Scientist: The surface this minibinder covers is a mostly helical patch on a Streptomyces acyl carrier protein, with hydrophobic side chains flanked by acidic ones.

The target sequence is: MNSNLIRILHTGLNVTQESLQPDATLADLGFDSLALVELSMLLKEQAQIDISDTDLHQAGTLGAINGLVEQKLAEQ

The 71-residue starting binder is: SLREFRRVRAEFEPAFAEIAADEGASDAELEALGVEHLLDFIERHPELGPLAERVARVKQDDIKAERARQQ

The predicted pose of the binder on its target:
């Protein structure tokens, strides 16, 4: 998985490294809708990746979120 | 900004945690408490009003959705 995404989840949102599995759901990560807004803001401010909290919610799992991150990076 | 978002979230999290834990609160009571906290916050920090409105709305929607799922 993308190293900036992992760092942001671990240091920015205090997700444990045990929880960083590709099949982890948003519930498994302990994310409510406010956490997804914060993740969207961290991705924009720290990695210049524009992914909305709505798209993060629809992704549903960490692996799908990573796919969105990699897709946005390929578009840059 | 992220710093402002985190400040607003920290202000509302305790209040919404109490509301979510109160299984007897109606949706109307949840809305009224959210508005009360929002107006109090905006009076103290008028420049953060739009952000506070977004945070309160997002959290209230989460609580209502969780409660609907439990019915």
């Amino acid at each position: 998985m993308n190293s900036n995404l992992i760092r942001i989840l671990h240091t920015g949102l205090n997700v444990t490294q045990e929880s960083l599995q590709p099949d982890a759901t948003l519930a498994d990560l302990g994310f409510d809708s406010l956490a997804l807004v914060e993740l969207s803001m961290l991705l924009k401010e720290q990695a210049q990746i524009d992914i909305s909290d709505t798209d993060l919610h629809q992704a549903g799992t960490l692996g799908a979120i990573n796919g969105l991150v990699e897709q946005k990076l390929a578009e840059q | 900004s992220l710093r402002e978002f985190r400040r607003v979230r920290a202000e509302f999290e305790p209040a919404f945690a109490e509301i979510a834990a109160d299984e007897g609160a109606s949706d109307a009571e949840l809305e009224a408490l959210g508005v009360e906290h929002l107006l109090d916050f905006i009076e103290r920090h008028p420049e953060l009003g739009p952000l506070a409105e977004r945070v309160a709305r997002v959290k209230q929607d989460d609580i209502k959705a969780e409660r609907a799922r439990q019915q």

How do they meet?

Colleague: All structures and binding effects here come from computational prediction, with nothing measured at the bench. The binder's first and third helices cover the target's Leu34, Val37, Met41 and Leu42, alongside its acidic Asp32, Glu38, Glu45 and Asp53.

Scientist: Each round alters the best design so far, the incumbent. In the first helix, binder Glu13 sits near the like charge of target Asp32. How does E13M look for binding?

Colleague: Poor; predicted binding deteriorates, and no reliable bound arrangement emerges. Apparently, removing that repulsion with a neutral side chain is not enough.

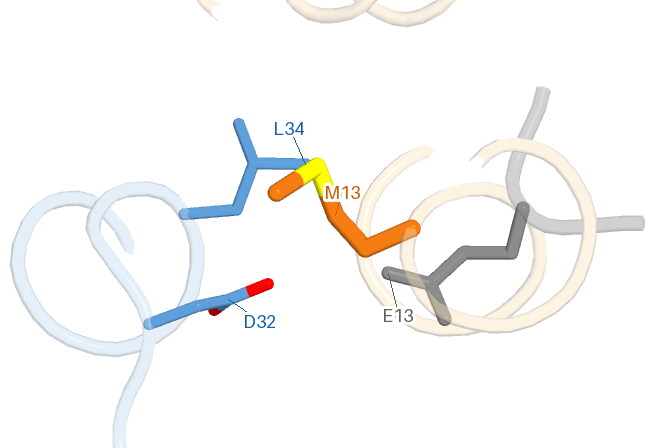
E13M overlaid on the earlier pose near target Asp32 and Leu34, with the old side chain gray, the new one orange and target residues blue. Only one of the repeated predictions is pictured each time, with dashes for its possible hydrogen bonds; only those that persist from model to model count as bonds in the text.

Scientist: Binder Leu2 touches target Glu38, Met41 and Leu42, with a backbone hydrogen bond to Glu45. Binder Phe5 covers target Leu34, Val37, Glu38 and Met41, while binder Arg9 pairs with target Asp32 and Glu38 and touches Leu34. What's the effect of L2E, F5Y and R9L?

Colleague: Negative, by prediction, with the binder's placement uncertain. An acid near acids, a hydroxyl against hydrophobic surface and lost salt bridges could each contribute.

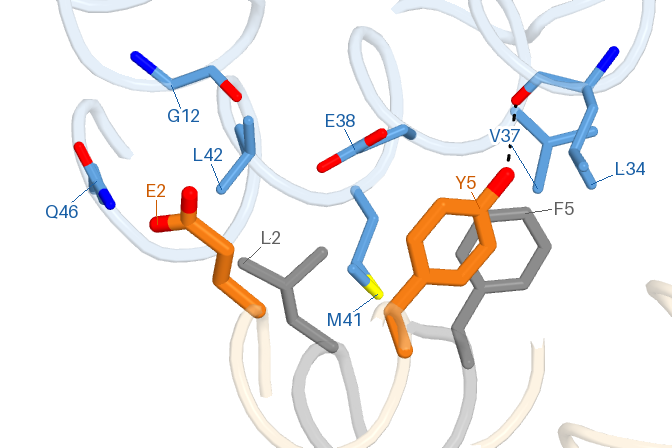
F5Y and L2E beside target Leu34, Val37, Glu38, Met41 and Leu42.

Scientist: E13R replaces the glutamate near target Asp32, and V58I replaces a third-helix valine resting on target Ser33 and Leu34. Is this pair likely to gain or lose affinity?

Colleague: Likely to lose it, and the model cannot dock it convincingly. Arginine should complement aspartate, so its bulk or crowding by isoleucine may be responsible, but the two are not separated.

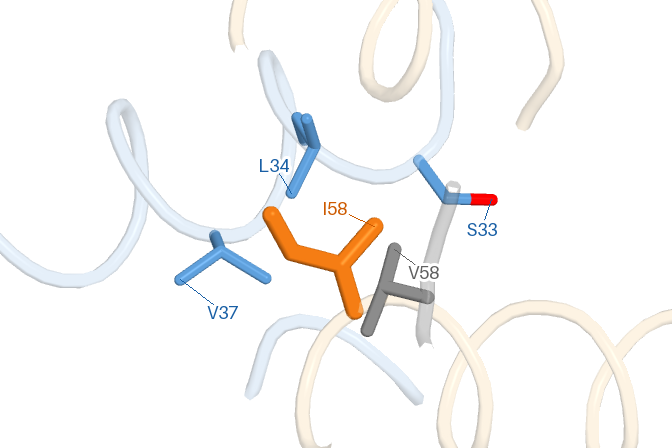
V58I superimposed on the earlier pose, with target Ser33, Leu34 and Val37.

Scientist: Binder Phe5 covers the hydrophobic patch, Val55 touches target Leu34, and binder Asp62 hydrogen-bonds to target Ser33 near Asp32. Against the incumbent, would F5L, V55I and D62Y raise or lower binding?

Colleague: Lower it, the prediction says, leaving no dependable contacts to inspect. Leucine covers less than phenylalanine, isoleucine adds bulk, and tyrosine probably cannot reproduce aspartate's hydrogen bonds. Any of these might matter.

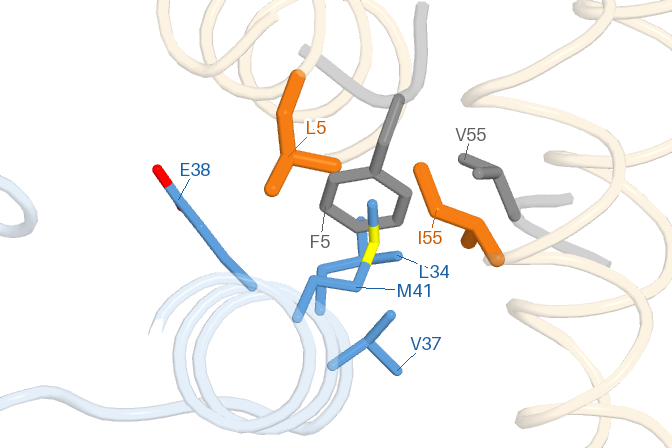
F5L and V55I with target Leu34, Val37, Glu38 and Met41.

Scientist: Binder Arg9 bridges target Asp32 and Glu38. Is binding gained or reduced with R9Y alone?

Colleague: Reduced in the model, which settles on no clear complex. Tyrosine offers packing surface but no positive charge, so the salt bridges are the likely loss.

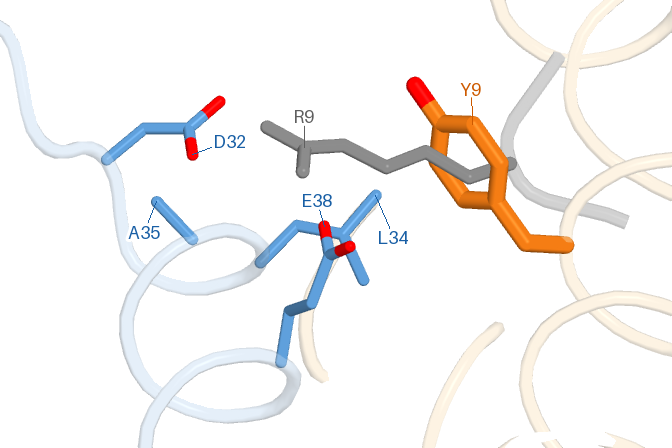
R9Y among target Asp32, Leu34, Ala35 and Glu38.

Scientist: Would D62P, replacing the binder's hydrogen-bond partner for target Ser33, be worth keeping?

Colleague: No, predicted binding declines and the docking is unresolved. Proline lacks the carboxylate and may also distort the third helix. The starting design remains the incumbent.

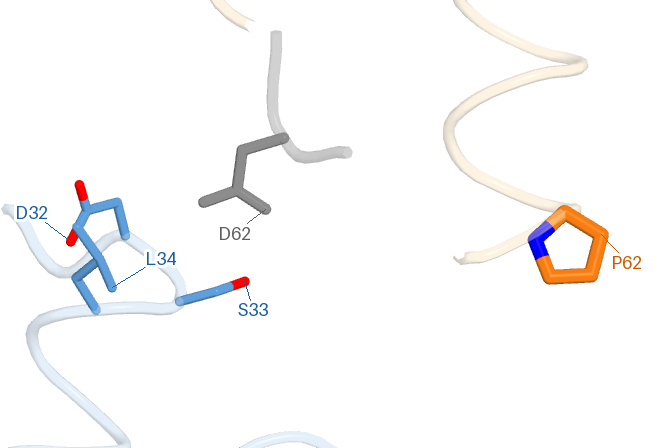
D62P laid over the earlier pose beside target Asp32, Ser33 and Leu34.

Scientist: The binder's Ala20 and Leu33, in its first and second helices, make no lasting target contact, while its Arg54 pairs with target Asp53. How do A20G, L33R and R54K look together?

Colleague: Promising: predicted binding improves, and all three carry forward. Lys54 keeps the salt bridge, yet binder Leu2 loses target Met41, and binder Arg9 and Lys59 lose their bridges to target Asp32. The contacts don't explain the gain, and no single change can claim it.

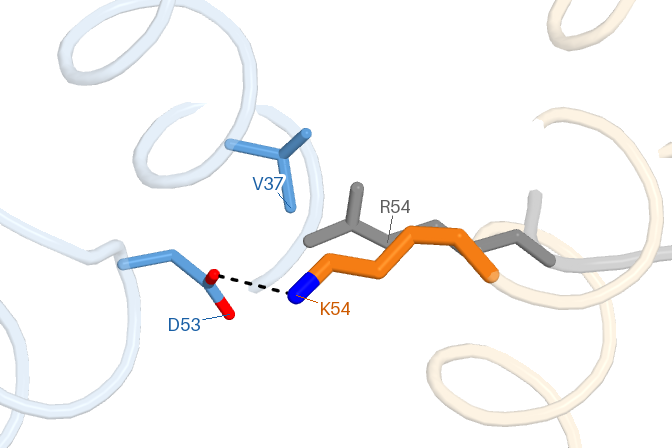
R54K with target Val37 and Asp53.

Scientist: Binder Phe5 lies across target Leu34, Val37, Glu38 and Met41. What's the effect of F5R?

Colleague: Negative, and strongly so in the prediction, with no trustworthy placement. Although the target is acidic, this spot is largely hydrophobic, and burying a charge there probably costs more than pairing with Glu38 could repay.

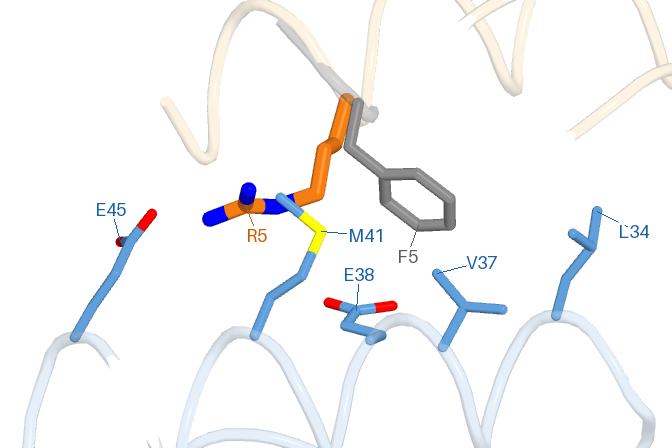
F5R overlaid on the earlier pose, with target Leu34, Val37, Glu38, Met41 and Glu45.

Scientist: Ser1, at the binder's tip, grazes target Met41 and Glu45. Binder Leu2 touches target Glu38 and Leu42 and has its backbone bond to Glu45. Is S1R with L2V likely to gain or lose affinity?

Colleague: Likely neither; computed affinity holds, so the incumbent stays. Arg1 rests on target Met41, and Val2 meets target Met41, Leu42 and Glu45, keeping the backbone bond. Binder Arg9 also regains target Asp32. Added contacts need not add up to a better design.

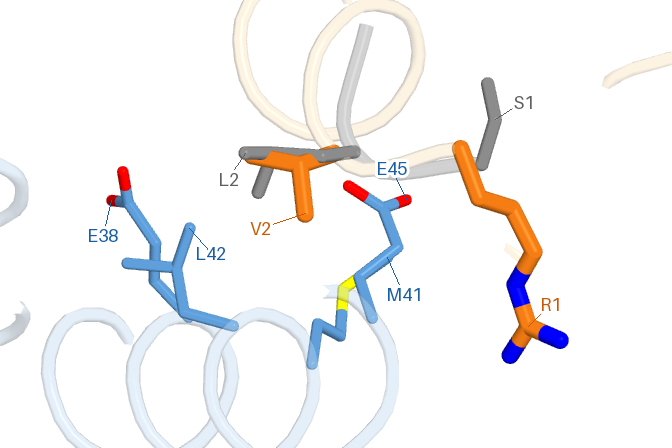
L2V and S1R near target Glu38, Met41, Leu42 and Glu45.

Scientist: Binder Phe5 sits on the hydrophobic patch, and its neighbor Arg6 forms a salt bridge with target Glu38. Would F5I with R6W raise or lower binding relative to the incumbent?

Colleague: Lower it sharply, by prediction, with no credible complex. Losing the aromatic ring at position 5, the charge at position 6, or both could account for that.

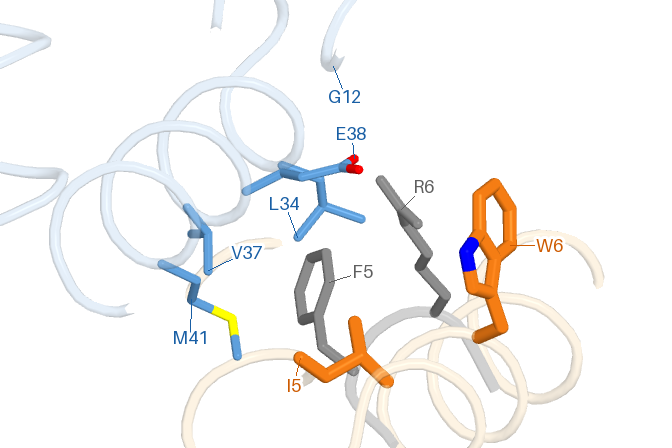
F5I and R6W on the earlier pose, with target Gly12, Leu34, Val37, Glu38 and Met41.

Scientist: Binder Leu2 still contacts target Glu38, Leu42 and Glu45. Is binding gained or reduced with L2V alone?

Colleague: Gained, by a large predicted margin, making this the incumbent. Val2 nestles against target Met41, Leu42 and Glu45, giving up Glu38 and the backbone bond. The shorter hydrophobic side chain may seat better here. Since the same change brings no gain alongside S1R, that arginine seems to cancel the benefit, though the contacts don't show why.

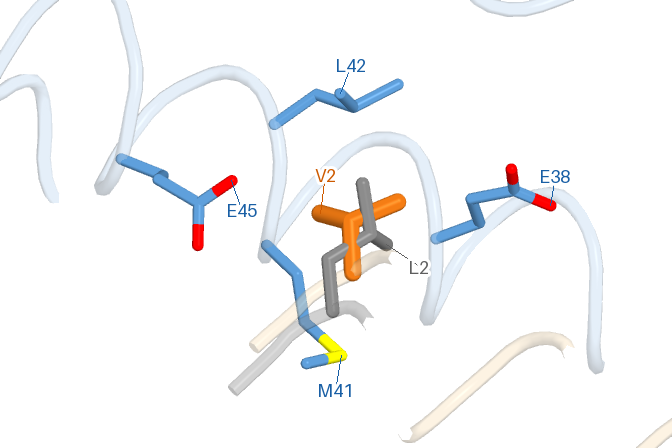
L2V beside target Glu38, Met41, Leu42 and Glu45.

Scientist: Binder Val2 now touches target Met41, Leu42 and Glu45, while binder Phe5 and Val58 share target Leu34. Would V2S, F5R and V58E be worth adopting?

Colleague: No, modelled binding declines steeply and the binder finds no definite position. All three put polar or charged groups where hydrophobic ones pack. F5R is already damaging alone, so this says little about the other two.

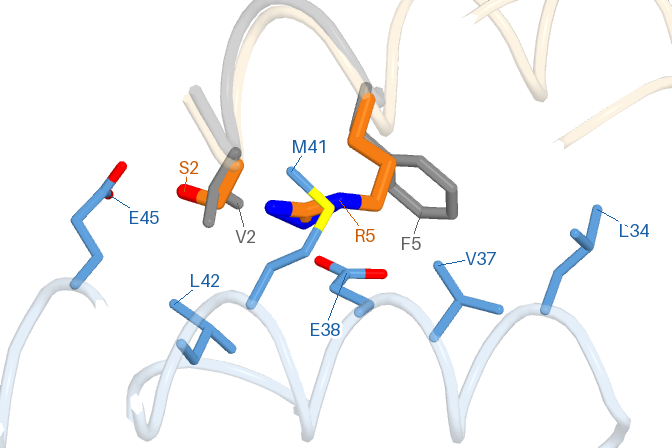
F5R and V2S superimposed on the earlier pose near target Leu34, Val37, Met41 and Leu42.

Scientist: Gln60, in the binder's third helix, has no persistent contact with the target. How does Q60M look?

Colleague: Unremarkable, with predicted binding about unchanged. Methionine doesn't engage the target either, which probably explains it, and the change is not kept.

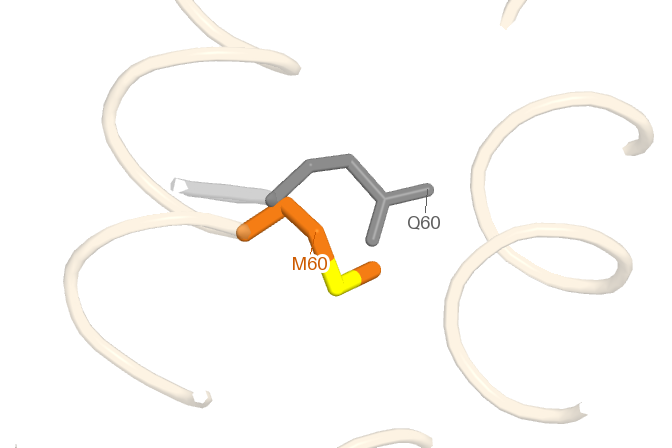
Q60M, with no target residue near enough to be drawn.

Scientist: Binder Lys59 leans on target Leu34, and the adjacent binder Gln60 stays out of the interface. What's the effect of K59L with Q60M?

Colleague: Positive, in the prediction, and both join the incumbent. Leu59 still touches target Leu34, while Met60 has no regular partner. With the lysine's salt bridge already gone, leucine plausibly suits that hydrophobic neighbor better. Q60M alone is neutral, which points to K59L, although the two could cooperate.

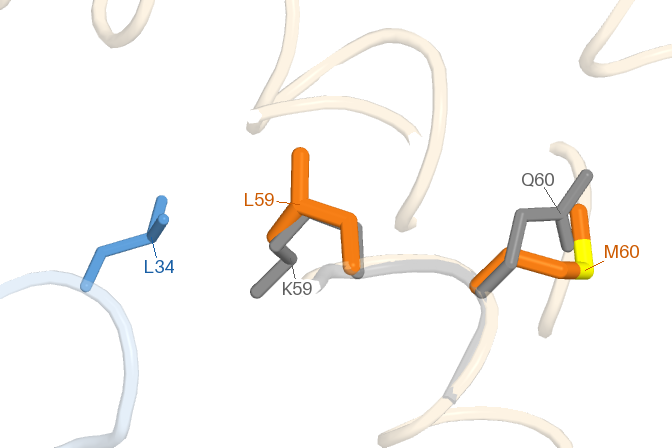
K59L and Q60M with target Leu34.

Scientist: Binder Glu13 remains close to target Asp32 and now also touches Leu34. Is E13K likely to gain or lose affinity?

Colleague: Likely to gain it, according to the model, so it carries forward. Lys13 forms a salt bridge with target Asp32 and drops the Leu34 contact, presumably turning repulsion into attraction. Methionine cannot make that bridge. Arginine could, but its round includes V58I and uses an earlier design, so it is no clean comparison.

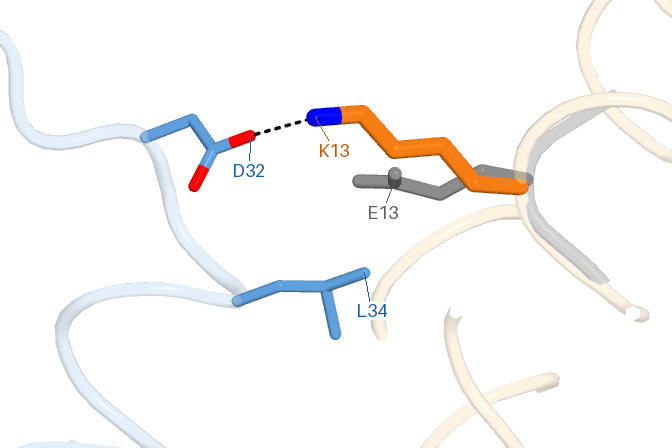
E13K beside target Asp32 and Leu34.

Scientist: Binder Arg6 lies against target Glu38, pairs with its charge, and hydrogen-bonds to the backbone of target Gly12. Relative to the incumbent, would R6N be expected to raise or lower binding?

Colleague: Lower it, most likely, so arginine stays. Asn6 only brushes target Glu38, and binder Val2 shifts onto that residue and off target Met41 and Glu45. Short, neutral asparagine probably cannot hold this end of the helix in place.

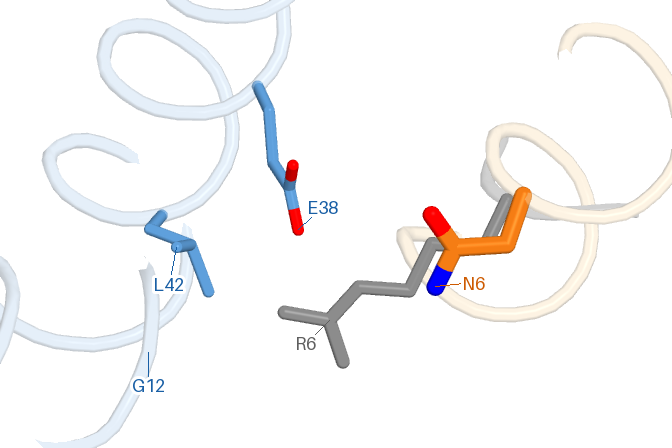
R6N with target Gly12, Glu38 and Leu42.

Scientist: Binder Phe5 covers the hydrophobic patch, and binder Lys13 pairs with target Asp32. Is binding gained or reduced with F5K and K13P?

Colleague: Greatly reduced, as computed, with no well-defined bound structure. Lysine puts charge on hydrophobic surface, while proline removes a salt bridge and may bend the first helix. Either could be responsible.

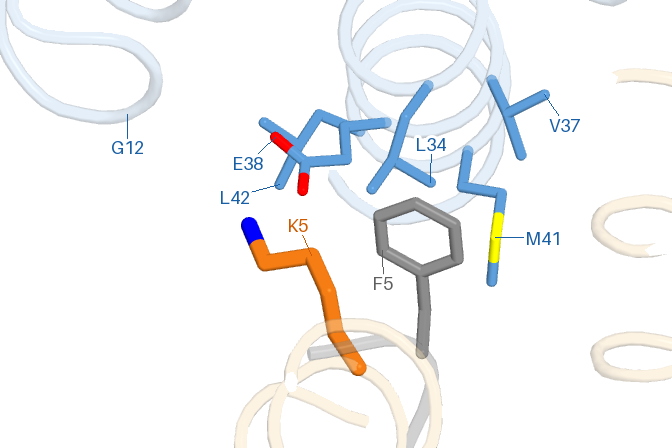
F5K among target Leu34, Val37, Glu38, Met41 and Leu42.

Scientist: Which design comes out best overall?

Colleague: The one carrying L2V, E13K, A20G, L33R, R54K, K59L and Q60M. It is predicted to bind far better than the start, with a confidently modelled interface.

Its sequence is: SVREFRRVRAEFKPAFAEIGADEGASDAELEARGVEHLLDFIERHPELGPLAEKVARVLMDDIKAERARQQ

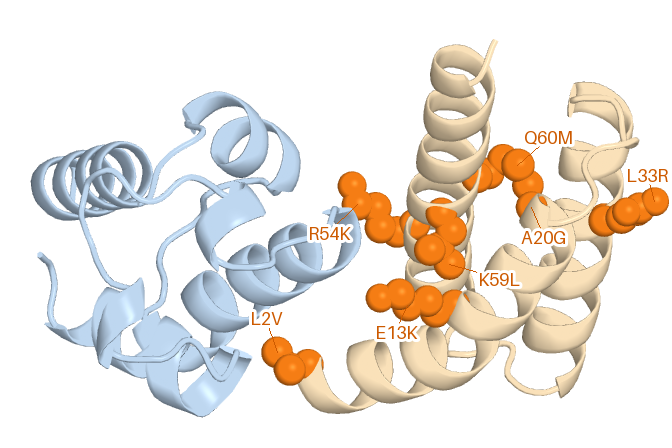
The whole final complex, with the target pale blue, the binder pale orange and side chains that differ from the start as orange spheres.

Scientist: So what does this target want from a binder?

Colleague: The predictions favor a hydrophobic center bordered by positive charges. In the center, binder Phe5 spans target Leu34, Val37 and Met41, and a compact valine at position 2 meets target Met41 and Leu42. The binder's Val55, Val58 and Leu59 gather around target Leu34, and its Leu51 touches target Met41.

Around the edge, they favor long basic side chains: binder Arg6 and Arg9 for target Glu38, Lys13 for target Asp32, and Lys54 for target Asp53. Binder Asp62 supplies a hydrogen bond to target Ser33.

They argue against putting charge at position 5, trading those two arginines for neutral residues, or placing proline in the contacting helices. Positive charge appears most useful where it reaches a particular acid and leaves the hydrophobic packing intact.